The binder covered a patch of nuclear receptor 2C2-associated protein where a loop rich in aromatic and small hydrophobic residues ran into a strand. Around them lay charged side chains, mostly basic, from neighbouring strands, loops and a helix.

Target sequence: MLADRLWKLIFWAFVANFRVSSVLNRDVKQYGKTYMFDCNEETCWNSDQGECQWVSLEFPKSVKVSELKVQFQGGFSAKTCTLEGCPKDGDSAVLSQFYPEDNNSLQSFPIQEAPAVDKVKIMFENSADFFGRIIVYSLDVLGERAS

The starting design was a 94-residue minibinder that faced this patch with helix 3, helix 4 and the loop between them.

Starting sequence: SRPRRESLQAAQRLIDKLEERGIPESVVNAFRDGRAQAAADPNLKAREEVMQQVADINLAFDENVPDEDDEVNDLHVEYMRALYDFKDAVEAAQ

Predicted structure:
């Protein structure tokens, strides 16, 4: 069944809004958010300095997120990550907290019993970089539509 | 009908704001073309093509609209929700 796992190939058609906390020197051409989803290992999102970096995704229909896959640049990874979700008619809540290793591998973090949400925010904290920058080559948000 | 009309209206509001913000004409025209295609295909017989076009348009949107512009980004969310409501209504009628 292909429908439940199509987030990767048609991501742009399923996302109503996509924002990041910062981009290094505001240079979106070189370091922008879209490089997390272009399937190109030579391009990446580079954040600016800060203690908390984040990615926010808003969906036109509620979803259940079952897995996150993240590929950092070693030395610019986040040691503490939090997935927050907001249901259509409710308050934001923590859905998962996870702790990546500081390396360049694509790391997978399954989400247990995820509720239906219209918006998610992935918070990246405790960067391996002294100034709080993170560098992300790939971010996969995997799941299914709730209805 | 109501979902189709709301989708076309949401698209127009977004297009007008993109023009006001001086977004490159190629990006604004992509949204105009998407609106025109939806208007000409009230039963979304070419749904797969429409959804692929939406994906391309959204990439262009994200490359040209600053994340800090809450007004434009909120109109984009409204458009996407209205478009999916229209798509769902067509599918339910089949």
């Amino acid at each position: 069944m292909l429908a439940d796992r199509l987030w990767k190939l048609i991501f742009w058609a399923f996302v109503a809004n996509f924002r990041v906390s910062s981009v290094l020197n505001r240079d979106v051409k070189q370091y922008g958010k879209t490089y997390m989803f272009d399937c190109n290992e030579e391009t990446c999102w580079n954040s600016d300095q800060g203690e908390c970096q984040w990615v926010s995704l808003e969906f036109p229909k509620s979803v259940k997120v079952s897995e996150l896959k993240v590929q950092f640049q070693g030395g610019f990874s986040a040691k503490t990550c939090t997935l927050e979700g907001c249901p259509k008619d409710g308050d934001s809540a923590v859905l998962s907290q996870f702790y990546p290793e500081d390396n360049n591998s694509l790391q997978s973090f399954p989400i247990q019993e995820a509720p239906a949400v219209d918006k998610v925010k992935i918070m990246f904290e405790n960067s391996a970089d002294f100034f709080g920058r993170i560098i992300v080559y790939s971010l996969d948000v995997l799941g299914e539509r709730a209805s | 009908s109501r979902p189709r009309r709301e989708s076309l209206q949401a698209a127009q509001r977004l297009i007008d704001k993109l023009e006001e913000r001086g977004i490159p004409e190629s990006v604004v025209n992509a949204f105009r073309d998407g609106r025109a295609q939806a208007a000409a295909d009230p039963n979304l017989k070419a749904r797969e093509e429409v959804m692929q076009q939406v994906a391309d348009i959204n990439l262009a949107f994200d490359e040209n609209v600053p994340d800090e512009d809450d007004e434009v980004n909120d109109l984009h969310v409204e458009y996407m929700r209205a478009l999916y409501d229209f798509k769902d209504a067509v599918e339910a009628a089949q």

All structures and binding outcomes came from computational predictions of the complex, not from measurements. Each variant was built on the best design so far and compared with it, and substitutions always refer to the binder.

With p.Asp70Gly, predicted binding was greatly reduced. Asp70, in binder helix 4, had formed a salt bridge with target Arg19, and the variant could not be placed reliably on the target. Glycine removed the charge and also tends to destabilize helices, so either effect may have mattered.

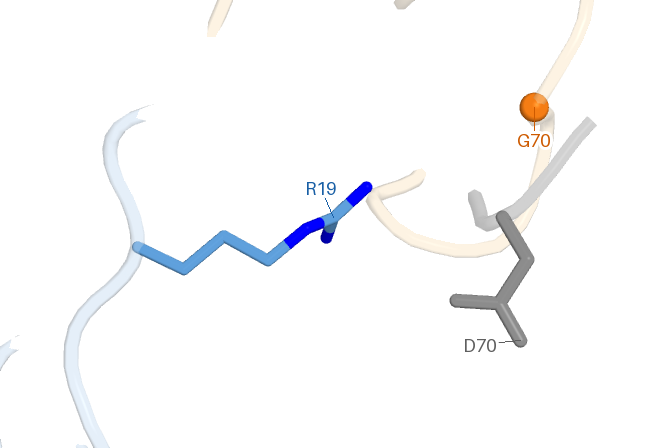
The p.Asp70Gly site beside target Arg19, with the old side chain in gray, the new residue in orange and the target in blue. Throughout, dashed lines are the polar contacts of just the one model drawn; the text goes by what most predictions agree on, which may be fewer bonds.

The pair p.Leu59Ile + p.His76Tyr made the modelled interaction much weaker. In binder helix 3, Leu59 had rested against target Trp12 and Thr34, whereas isoleucine made no lasting contact. In helix 4, Tyr76 lay against target Asn17 but lacked the histidine's hydrogen bond to the backbone of target Ala16. Either loss could have contributed.

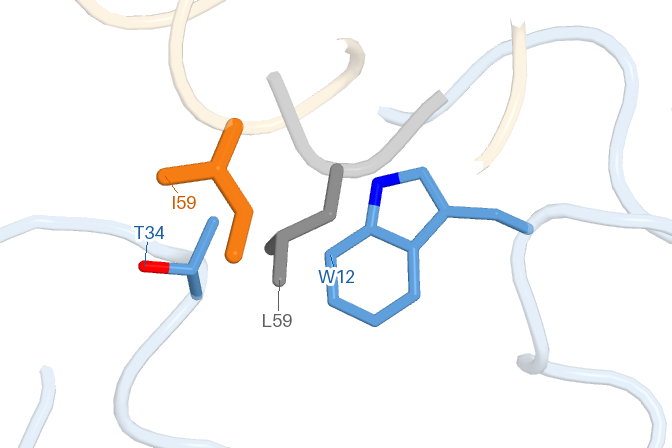
The p.Leu59Ile substitution with target Trp12 and Thr34.

Computed binding went down sharply with p.Asp67Glu + p.Asp88Glu. From the binder loop, Asp67 had hydrogen-bonded to target Arg19 and Val20 and paired with Lys33, while binder Asp88 had paired with target Lys61. No dependable complex emerged. Both charges were preserved, which suggested that extra length was poorly tolerated at one or both sites.

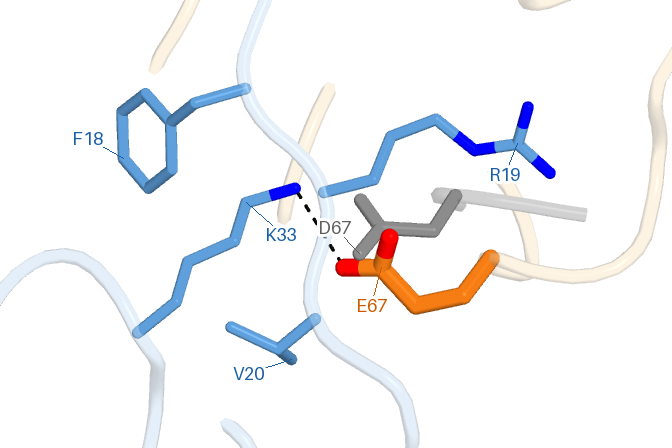
The p.Asp67Glu substitution among target Phe18, Arg19, Val20 and Lys33.

The variant p.Asp62Glu + p.Tyr84Phe was predicted to bind better and became the best design so far. In binder helix 3, the longer Glu62 kept the contact with target Trp12 and the salt bridge to Lys33, while reaching far enough to hydrogen-bond to Asn17 and the Phe18 backbone. Binder Phe84 stayed against target Phe14, Pro60 and Lys61 but, lacking a hydroxyl, lost the hydrogen bond to the Ala13 backbone. The separate effects were not resolved.

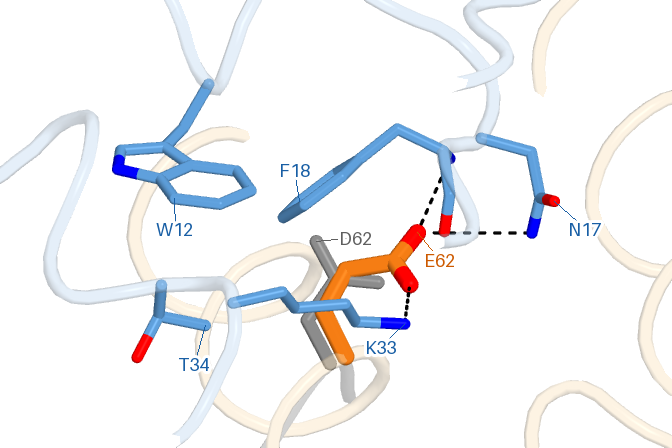
The p.Asp62Glu substitution with target Trp12, Asn17, Phe18 and Lys33.

After p.Met80Trp, the modelled interaction got weaker. Methionine in binder helix 4 had touched target Ala16, and tryptophan reached Ala13 and Pro60 as well. The wider contact did not explain the decline.

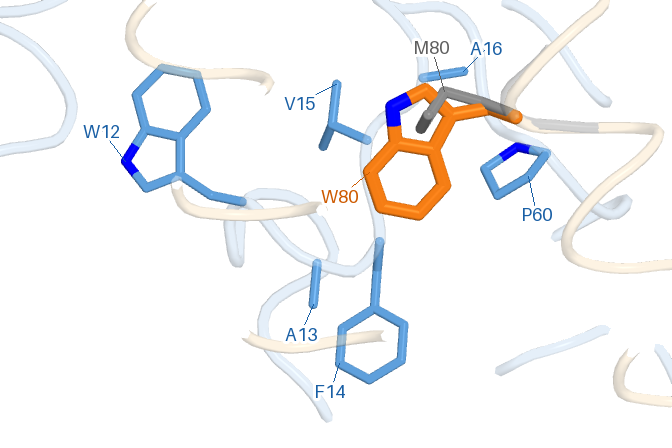
The p.Met80Trp substitution near target Ala13, Ala16 and Pro60.

With p.Phe84Ala, predicted binding was improved, and the alanine was carried forward. Removing the ring from binder helix 4 gave up contact with target Phe14 and Pro60, leaving only Lys61, and binder Ala55 no longer met target Trp12. These losses offered no reason for the gain, but this design evidently did not need the ring.

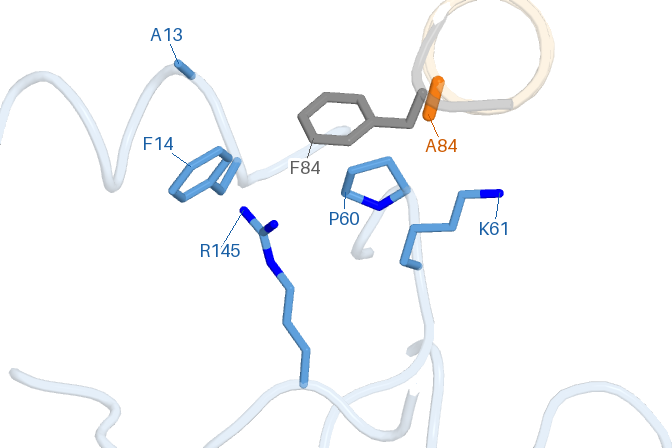
The p.Phe84Ala substitution facing target Phe14, Pro60 and Lys61.

Computed binding went up with p.Ile57Ala + p.Ala84Tyr, and both substitutions were kept. The binder's tyrosine again covered target Phe14, Pro60 and Lys61 and hydrogen-bonded to the Ala13 backbone, something phenylalanine could not do. Position 57, in binder helix 3, had no persistent target contact before or after. It might still have affected how the helices settled, so the gain could not be assigned to tyrosine alone.

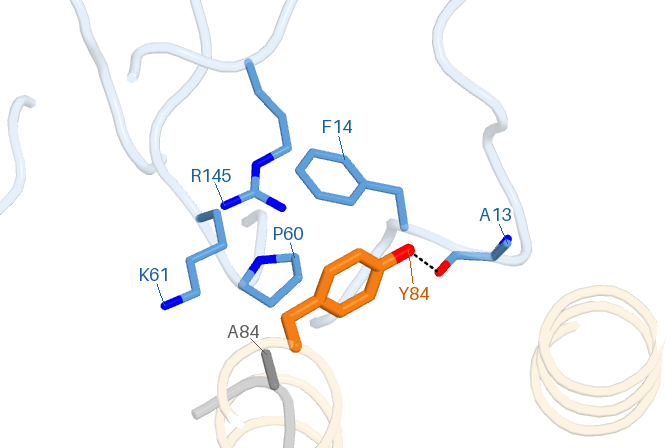
The p.Ala84Tyr substitution with target Ala13, Phe14, Pro60 and Lys61.

The combination p.Glu63Asp + p.Asp67Ala was predicted to bind far worse. Glu63 in binder helix 3 had only grazed target Thr34, whereas binder Asp67 had lain against target Arg19 and paired with Lys33. Losing that carboxylate seemed the likelier cause, although the substitutions came together and the resulting binding mode was uncertain.

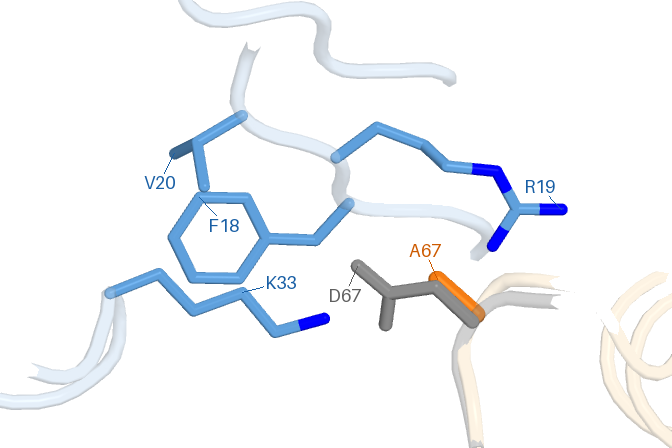
The p.Asp67Ala substitution, laid onto the earlier design's pose, with target Arg19, Val20 and Lys33.

At the same loop position, p.Asp67Lys greatly reduced predicted binding. A positive side chain replaced the acid beside target Arg19 and Lys33, and no convincing arrangement of the complex was found. Repulsion was plausible, but the glutamate and alanine variants hinted at a more specific need for both the charge and the length of aspartate.

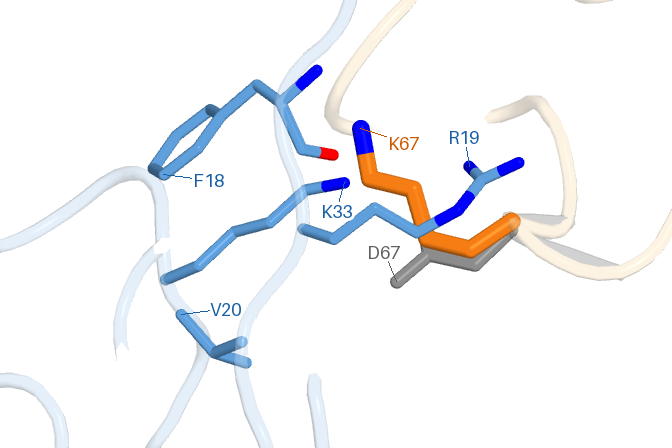
The p.Asp67Lys substitution, overlaid on the earlier design's pose, near target Arg19 and Lys33.

The modelled interaction got weaker with p.Asp70Asn + p.Tyr84Phe. Neutral Asn70 in the binder lost the salt bridge to target Arg19, while binder Phe84 kept the ring's packing without the hydrogen bond to target Ala13. Each substitution roughly preserved shape but removed a polar interaction, and either could have been responsible.

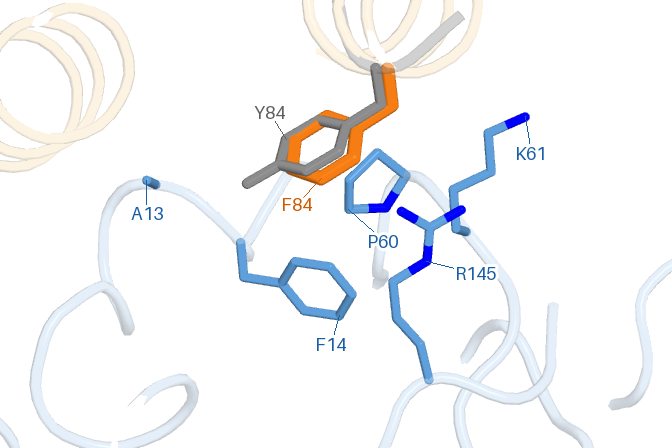
The p.Tyr84Phe substitution beside target Ala13, Phe14, Pro60 and Lys61.

In helix 3, p.Ala55Met + p.Leu59Met lowered computed binding. Binder Met55 touched target Trp12 and Ala13 just as alanine had, and binder Met59 kept target Trp12 but lost Thr34. Binder His76 and Val77 also stopped packing against target Ala16. Despite new hydrogen bonds elsewhere, the longer side chains may have shifted the binder into a poorer fit.

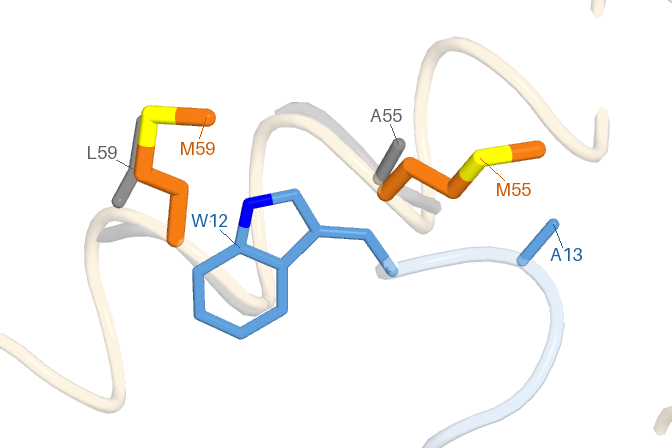
The p.Ala55Met + p.Leu59Met pair with target Trp12 and Ala13, the old binder laid onto the new pose.

The variant p.Asn73Trp was predicted to bind much worse. Asparagine in binder helix 4 had only brushed target Asn17 and Arg19, while tryptophan pressed against both, and new salt bridges appeared elsewhere. These added contacts left the large drop unexplained.

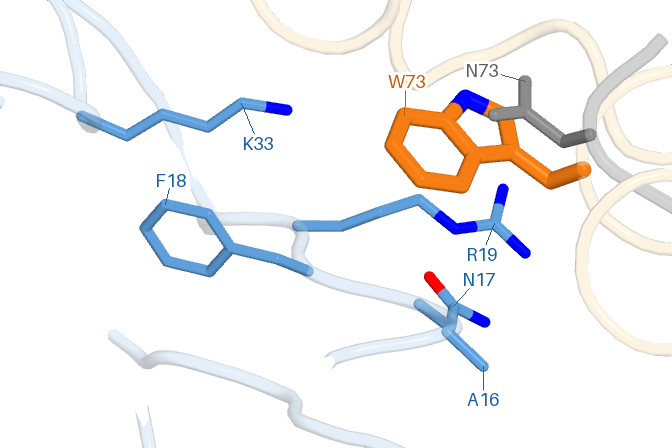
The p.Asn73Trp substitution next to target Asn17 and Arg19.

With p.Met80Lys + p.Tyr84Glu, computed binding fell steeply. Both original binder residues had rested on target Phe14 and Pro60, with the methionine also on Ala16. The variant gave no trustworthy complex, possibly because charged groups are costly to strip of water and bury against a nonpolar surface.

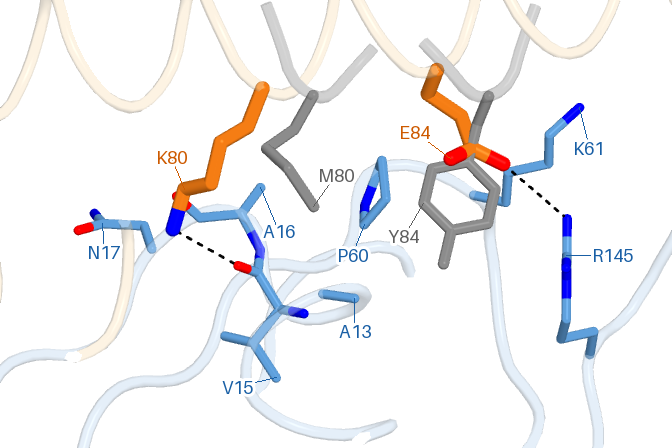
The p.Met80Lys + p.Tyr84Glu pair near target Ala13, Ala16, Pro60 and Lys61.

Predicted binding was reduced by p.Val77Met + p.Tyr84Ala. In binder helix 4, Met77 extended beyond target Ala16 to Glu58 and Pro60, while binder Ala84 retained only target Lys61. Binder His76 lost its hydrogen bond to target Ala16, and binder Arg81 its salt bridge with target Glu58. Since alanine had earlier outperformed phenylalanine at position 84, loss of the ring alone was a doubtful explanation.

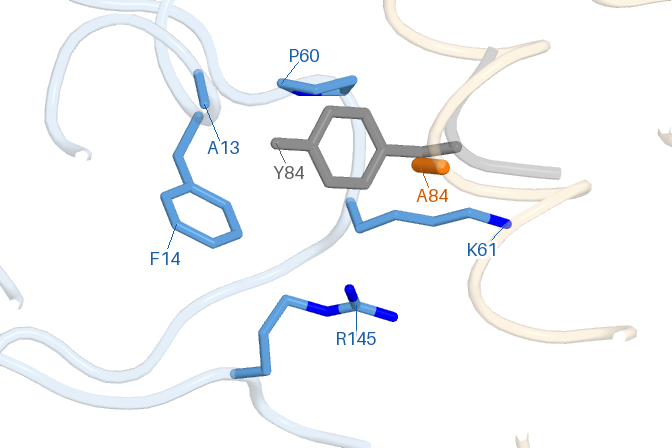
The p.Tyr84Ala substitution with target Ala13, Phe14, Pro60 and Lys61.

The substitution p.Asn58Leu made the modelled interaction far weaker. In binder helix 3, asparagine had hydrogen-bonded to the backbone of target Trp12. Leucine, similar in size, lay against that residue but could not form the bond, probably leaving a polar backbone group without a partner.

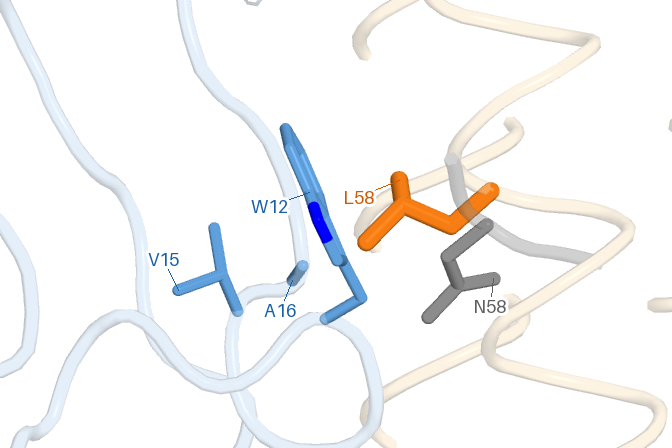
The p.Asn58Leu substitution among target Trp12, Val15 and Ala16.

The pair p.Glu62Phe + p.Glu63Asn made the modelled interaction stronger and gave a new best design so far. Binder Phe62 gave up the salt bridge with target Lys33 and settled among Trp12, Val15, Asn17 and Phe18, a largely hydrophobic setting suited to an aromatic ring. Binder Asn63 hydrogen-bonded to target Thr34, which the glutamate had scarcely reached. Both changes may have helped.

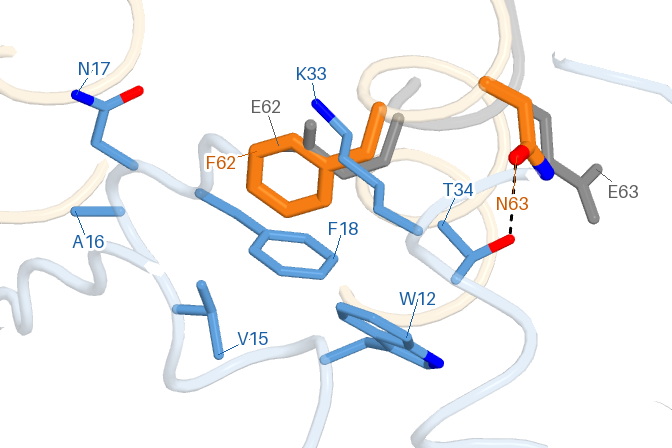
The p.Glu62Phe + p.Glu63Asn pair with target Trp12, Val15, Phe18, Lys33 and Thr34.

With p.Asn58Ile + p.Val77Phe, predicted binding was greatly reduced. Binder Ile58 lost the hydrogen bond to target Trp12 and only skimmed Val15, while binder Phe77 kept target Ala16 but lost Glu58. Binder Ala55 and Leu59 also came away from target Trp12. This fitted a need for asparagine at position 58, though the bulk at 77 could have contributed.

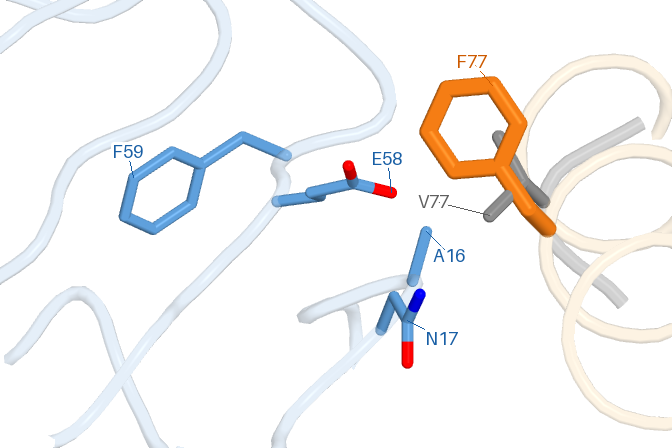
The p.Val77Phe substitution near target Ala16, Asn17 and Glu58.

The variant p.Val54Met + p.Asn63Thr left predicted binding essentially unchanged and was not carried forward. In binder helix 3, Met54 touched target Ala13 as valine had, while binder Thr63 lost the hydrogen bond to target Thr34. That bond therefore appeared to add little, unless the methionine compensated.

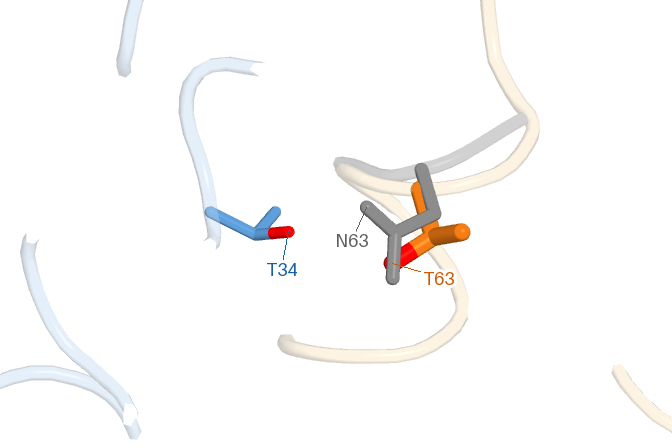
The p.Asn63Thr substitution beside target Thr34.

The best design overall was the one produced by p.Glu62Phe + p.Glu63Asn. Relative to the start it carried p.Ile57Ala + p.Asp62Phe + p.Glu63Asn, position 84 having returned to tyrosine. It was predicted to bind far better than the starting design, with a confidently modelled interface.

Final sequence: SRPRRESLQAAQRLIDKLEERGIPESVVNAFRDGRAQAAADPNLKAREEVMQQVADANLAFFNNVPDEDDEVNDLHVEYMRALYDFKDAVEAAQ

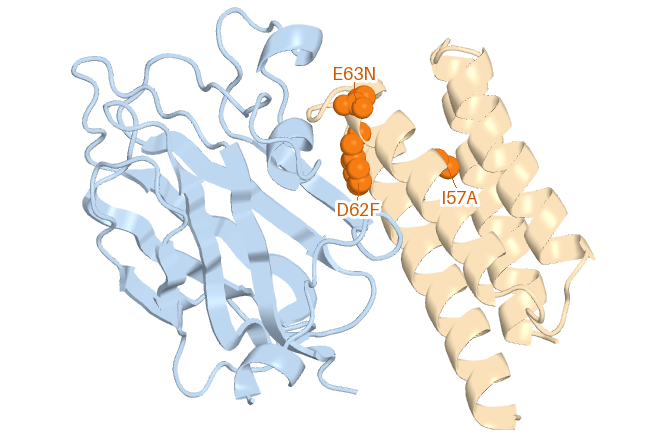
The whole final complex, with the target in pale blue, the binder in pale orange and side chains that differ from the start as orange spheres.

The predictions favored a binder with hydrophobic packing and backbone hydrogen bonds along the target's aromatic loop and adjoining strand, and acids opposite its basic residues. In helix 3, that meant Asn58 for the backbone of target Trp12, with binder Ala55, Leu59 and an aromatic residue at 62 packed around it. Binder Asp67 and Asp70 were preferred near target Arg19 and Lys33, although the Asp70 salt bridge was not among the final contacts. In helix 4, the favored design placed His76, Val77 and Met80 over target Ala16, binder Arg81 against target Glu58, and binder Asp85 and Asp88 against target Lys61. Tyrosine at binder position 84 supplied packing and a hydrogen bond, though a ring was not always an advantage there. The predictions argued against replacing the aspartates at 67 and 70, making 58 hydrophobic, putting tryptophan at 73 or 80, and charging 80 and 84 together.